The target was the SIS domain of glutamine--fructose-6-phosphate aminotransferase [isomerizing] from Methanococcus maripaludis.

Target sequence: LGKEIEKCDKIYITAMGTSLHAAMVAEYWFSGLNKLVIPIDSSEFLTKGIVDEKTLVIAITQSGETYDTMKAVKYAKEKGAKTATIVNVLGSTATREADITIMMGSGLEIAVCATKTFMSQLVILYRLFIEYGKIIGK

Starting minibinder sequence: QSKEAQIFQKDMEEAFLMGIRGEPDKDIRRQILKVKKEYDKLSDKEQQGNREHVLALAHFSPEAKEIFN

All structures and binding effects described here were predicted by computation, and none was measured.

The first mutant carried K10A and L17M in helix 1 of the binder, where K10 had no lasting contact with the target and L17 lay against target H21. Placed in the starting design, the pair left predicted binding about where it was. M17 still met target H21 and A10 made no contact, suggesting that one nonpolar side chain could stand in for the other at position 17. The starting design remained the parent.

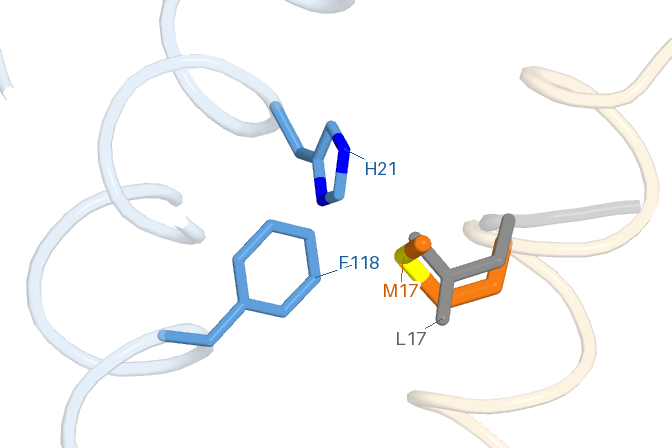
Binder L17M beside target H21 and F118, with the old side chain in gray, the new one in orange and target residues in blue. These views use one predicted model apiece and draw its polar contacts as dashes; some don't hold up in repeat predictions, and the text doesn't count them.

In helix 3, H53D replaced a histidine resting on target M119 and V123, and H59Y replaced one that hydrogen-bonded to target Y126 and touched both that ring and F129. What these substitutions produced was far weaker predicted binding, and they were discarded. The mutant could not be placed reliably on the target. A carboxylate among nonpolar side chains and the loss of the histidine's hydrogen bond were both plausible costs.

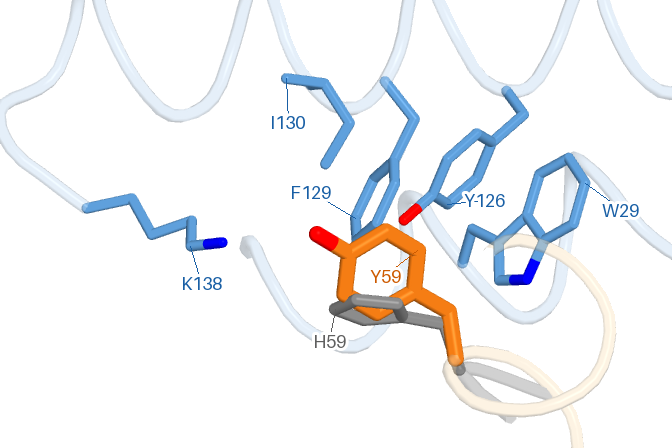
Binder H59Y, overlaid on the parent's pose, near target W29, Y126 and F129.

E13M and F16I altered helix 1, where E13 touched target F118 and M119, and F16 sat among target V25, F118, M119 and L122. With both applied, modelled binding was greatly reduced, so the parent was kept. No dependable binding arrangement emerged. The shorter, branched isoleucine may have failed to fill the space occupied by the phenyl ring, although an effect of M13 could not be excluded.

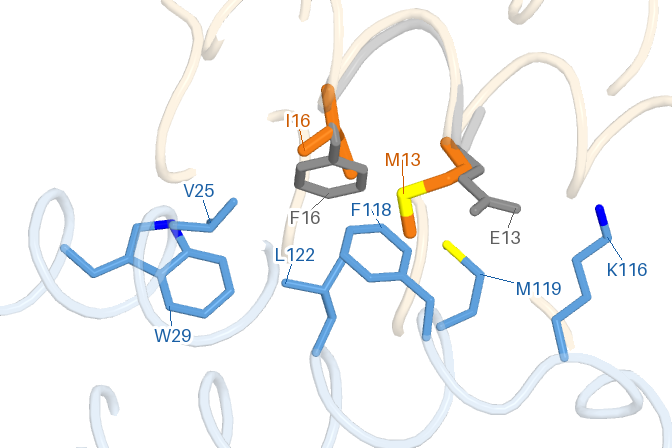
Binder F16I and E13M, overlaid on the parent's pose, with target V25, F118, M119 and L122.

The next mutant combined A56L with H59Y. Binder A56 nestled against target W29 and Y126, one turn from the hydrogen bond between binder H59 and the same tyrosine. This mutant showed a large loss in predicted affinity and was set aside. Its position on the target was uncertain. Leucine might have crowded the aromatic rings, but H59Y had now appeared in two poor mutants and could equally have been responsible.

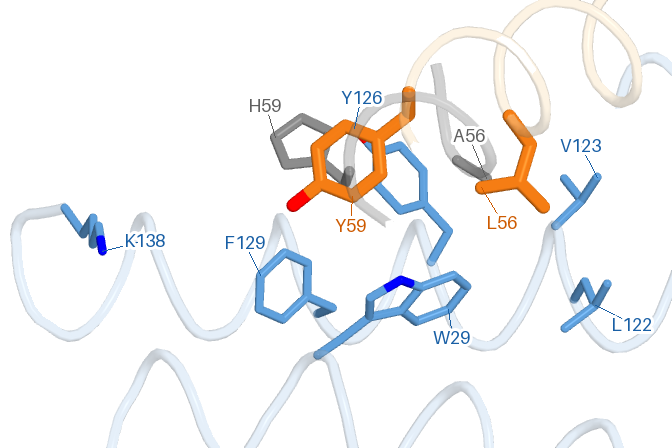
Binder A56L and H59Y near target W29, L122, Y126 and F129.

E13H and H53L changed residues in separate helices that both touched target M119, with E13 also reaching target F118 and H53 reaching target V123. Under these substitutions, the interaction was predicted to be favoured, and the mutant became the parent. H13 kept the glutamate's neighbours and added packing and a hydrogen bond to target T115. L53 retained target M119 and V123, while binder F16 lost touch with M119. Leucine probably suited this nonpolar patch better than a polar imidazole, and removing a charge beside target F118 may also have helped, but the contributions could not be separated.

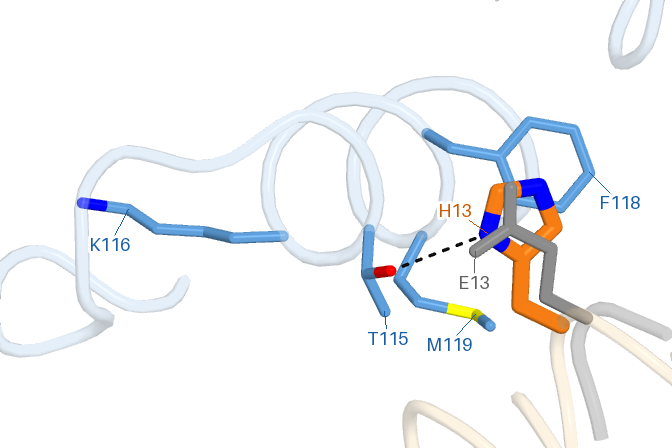
Binder E13H with target T115, K116, F118 and M119.

L53V shortened the leucine lying on target M119 and V123, and S61D changed a binder loop residue with no regular partner on the target. Predicted binding suffered severely, and neither substitution was retained. V53 touched target L122 as well as M119 and V123, but the binder had shifted. Its Q9 now met target M119, while its H13 left M119 to touch target T18 and hydrogen-bond to H21. Binder I20 and L55 lost target H21 and Y126, respectively. The shorter valine may have reseated the helices at the expense of the wider fit, although the new charge at position 61 was not tested separately.

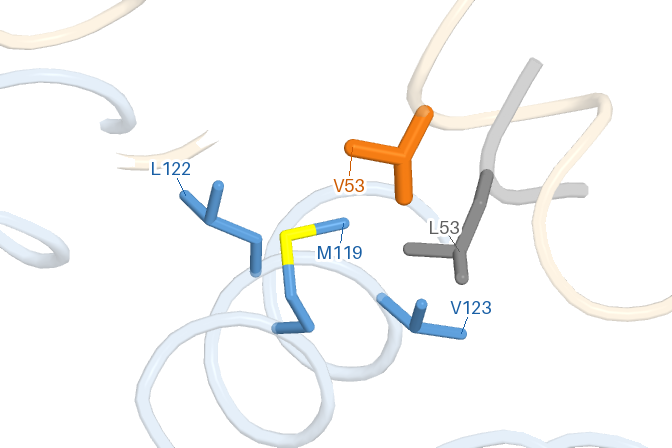
Binder L53V with target M119, L122 and V123.

Q9H and I20L both fell in helix 1. In the parent, Q9 only grazed target T115 and M119, whereas I20 rested against target H21, M24 and V25. Introduced together, they shifted predicted binding favourably, and this mutant became the parent, carrying E13H and H53L with it. H9 lay against target C113 and hydrogen-bonded to its backbone, while L20 kept the isoleucine's partners. The gain could have come from a polar anchor near the target's loop, from a better fit of the differently branched leucine, or from both.

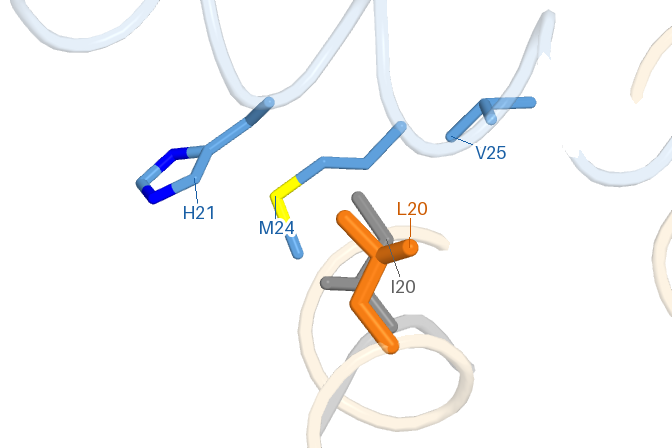
Binder I20L with target H21, M24 and V25.

E38D in helix 2 and Q48E in helix 3 altered binder residues that did not consistently reach the target. The result was essentially unaltered predicted binding, and the parent stood. Neither new side chain engaged the target, which probably explained the tolerance. Binder E52 gained a contact with target Y126 without evident benefit.

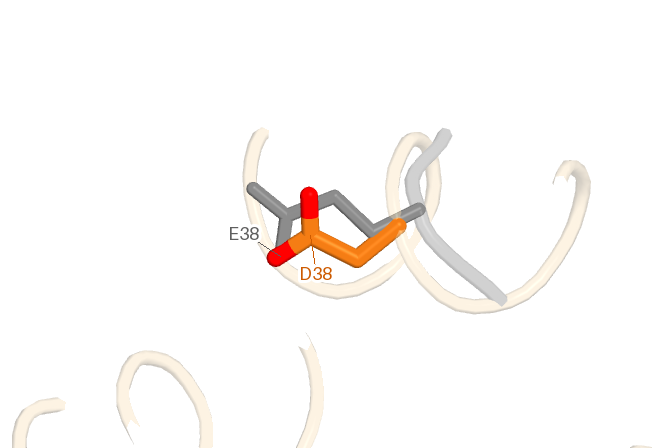
Binder E38D, with no target residue near enough to be drawn.

K37A in helix 2 and A58S in helix 3 likewise replaced binder residues lacking stable contact with the target. With these applied, computed binding was roughly maintained, and the parent was again kept. A37 and S58 stayed out of the interface, so the lost charge and added hydroxyl apparently mattered little to it.

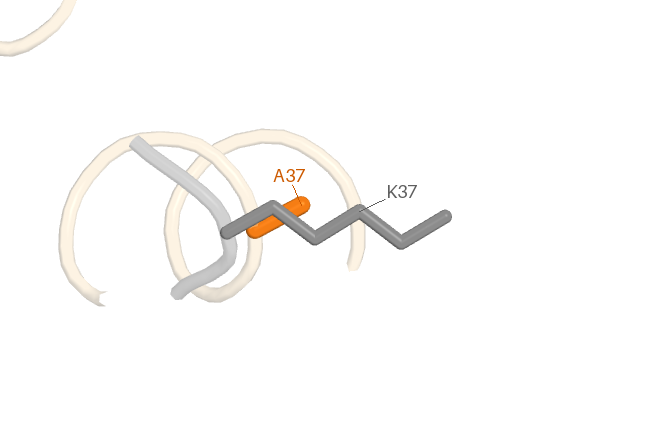
Binder K37A, with no target residue within drawing distance.

F16I was next paired with L53Y. The parent's F16 sat against target V25, F118 and L122, and its L53 against target M119 and V123. The mutant registered a large loss in predicted affinity and was dropped. I16 reached only target F118, while Y53 kept the leucine's partners. The binder moved on the surface, separating its H13 from target M119 and breaking a hydrogen bond between its A56 backbone and target W29. Both F16I mutants were thus consistent with a need for the phenyl ring's reach, though here the bulky tyrosine may have contributed.

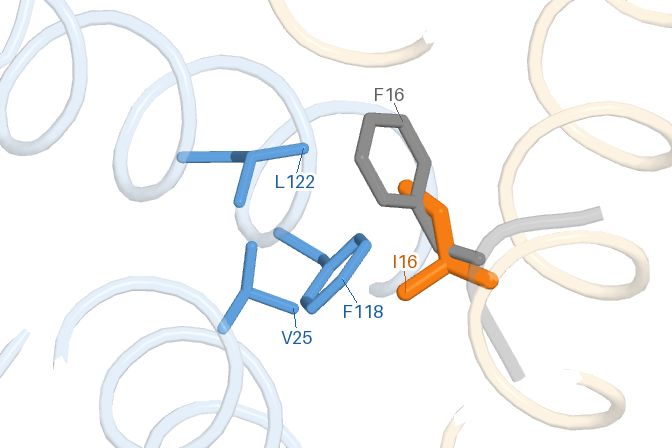
Binder F16I with target V25, F118 and L122.

G49Y and A56W put aromatic side chains in place of small residues in helix 3. G49 had only brushed target E109, V112 and C113, while A56 lay against target W29 and Y126 with its backbone hydrogen-bonded to W29. In this mutant the interaction was predicted to be strongly disfavoured, and the parent was retained. No trustworthy complex was obtained. Tryptophan was probably too large where the helix approached the target so closely, and tyrosine could have added a further obstruction.

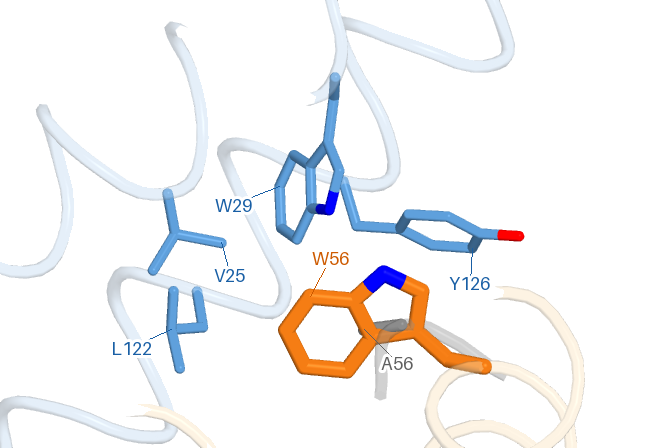
Binder A56W among target V25, W29, L122 and Y126.

L17S and L20W changed the helix 1 leucines that shared target H21, of which L20 also touched target M24 and V25. Modelled binding suffered, and the pair was not carried forward. S17 made no persistent contact, and W20, despite its size, held target H21 and M24 but not V25. Elsewhere, binder L53 lost target V123 and binder E52 gained target Y126. Serine was perhaps too small and polar, and tryptophan the wrong shape, to cover this patch as the leucines had.

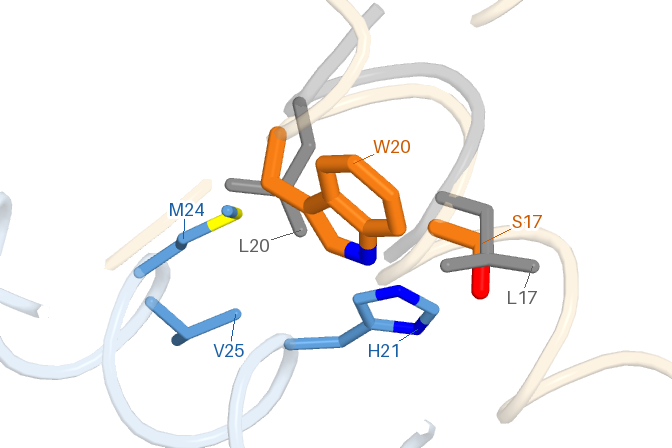
Binder L20W and L17S with target H21, M24 and V25.

Q1E changed the binder's N-terminal residue, which skimmed target V112, C113 and T115, while E52F replaced a helix 3 glutamate that lay along target R127 and formed a salt bridge with it. Placed in the parent, they shifted predicted binding unfavourably and were rejected. E1 remained marginal, near target V112, T115 and K116. F52 spread across target V123, Y126 and R127 but could not pair with the arginine's charge. The broader packing probably did not repay the lost salt bridge, though Q1E may have played a part.

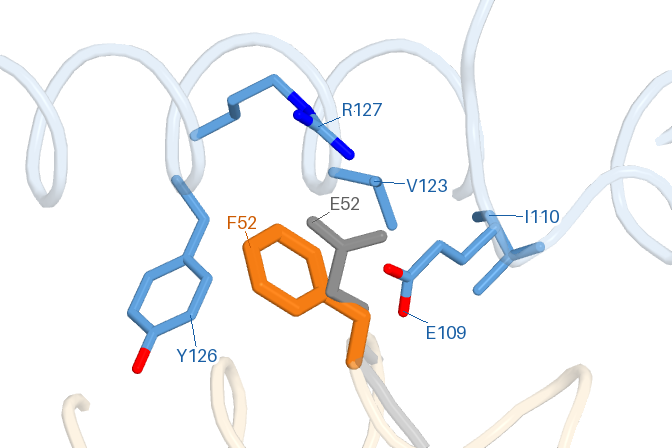
Binder E52F near target V123, Y126 and R127.

In helix 1, H9N replaced the histidine bonded to the backbone of target C113, and M12Q replaced a methionine resting on target M119. What the pair produced was much weaker computed binding, leaving the parent in place. The model gave no reliable placement from which to read new contacts. Asparagine may have been too short to preserve the hydrogen bond, and glutamine brought a polar amide to what had been a nonpolar contact.

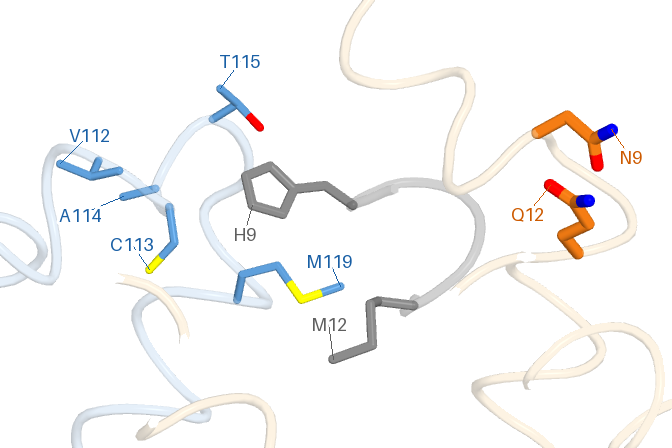
Binder H9N and M12Q, overlaid on the parent's pose, near target C113, T115 and M119.

L20A trimmed the binder side chain covering target H21, M24 and V25, and L53I moved the branch point of the one on target M119 and V123. With both applied, predicted binding was reduced, and the parent was kept. A20 scarcely reached its former partners, whereas I53 kept its own and added target L122. Binder L17 and E52 gained target F118 and Y126, respectively, and binder H13 lost target M119. Lost nonpolar coverage at position 20 was a likely cost, and the β-branched isoleucine, like valine earlier, may have fitted position 53 less well.

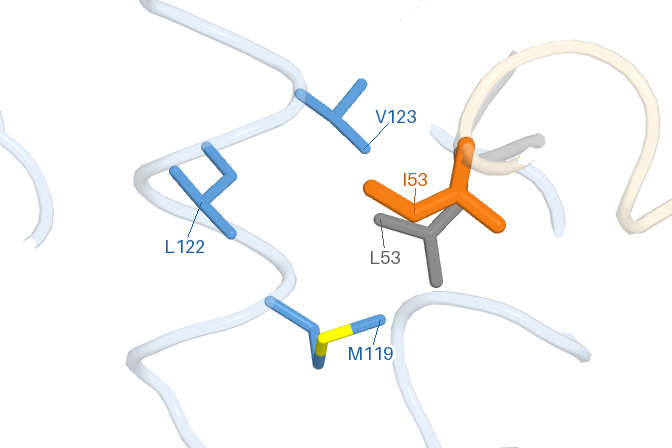
Binder L53I with target M119, L122 and V123.

A56V enlarged the binder alanine beside target W29 and Y126, and H59K replaced the histidine that hydrogen-bonded to target Y126 and touched F129. The mutant showed a loss in predicted affinity and was not adopted. V56 added target V123 to its neighbours and K59 added target W29, but the hydrogen bonds at both positions disappeared. Binder E52 and L55 also ceased to pack against target R127 and Y126, respectively. Extra bulk at position 56 or the missing imidazole may have unsettled helix 3.

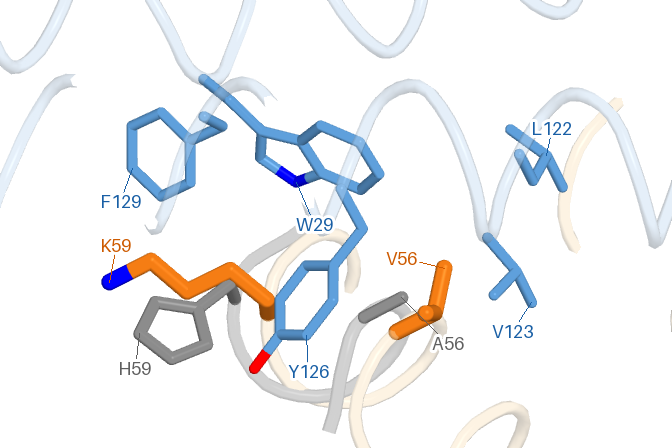
Binder H59K and A56V with target W29, V123, Y126 and F129.

The best design overall carried Q9H, E13H, I20L and H53L. It was predicted to bind far better than the starting design, and its interface was modelled with confidence.

Final sequence: QSKEAQIFHKDMHEAFLMGLRGEPDKDIRRQILKVKKEYDKLSDKEQQGNRELVLALAHFSPEAKEIFN

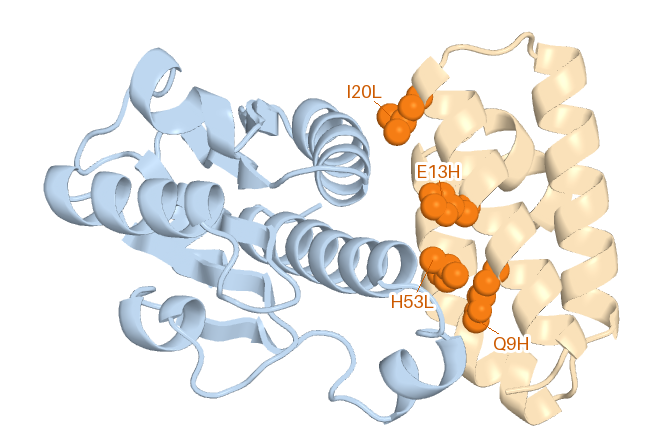
The whole final complex, with the target in pale blue, the binder in pale orange and the side chains that differ from the start as orange spheres.

Taken together, the predictions favoured a binder that laid closely fitted nonpolar side chains from helices 1 and 3 across the target, supported by a few polar anchors. Because substitutions always came in pairs, each positional preference remained an inference. The favoured core had phenylalanine at binder position 16 against target V25, F118 and L122, methionine at 12 against target M119, leucine at 53 against target M119 and V123, and leucine at 20 against target H21, M24 and V25. Leucine or methionine served at 17. Binder N50, L55 and F60, which touched target C113, Y126, and V25 with Y28, respectively, were never varied.

The favoured polar anchors were binder H9 to the backbone of target C113, binder E52 to target R127, and binder H59 to target Y126. Histidine was also preferred at 13, against target F118 and M119, although its hydrogen bond to target T115 did not persist in the final model. Position 56 appeared to need a residue as small as alanine, with its backbone close to target W29.

The predictions argued against enlarging binder position 56, replacing F16 with isoleucine, making position 20 much larger or smaller, introducing polar residues at 12 or 17, or giving up the polar anchors for more packing. At position 53, even valine and isoleucine appeared only in poorer mutants. The substitutions at 10, 37, 38, 48 and 58, outside the interface, were tolerated but brought no predicted gain.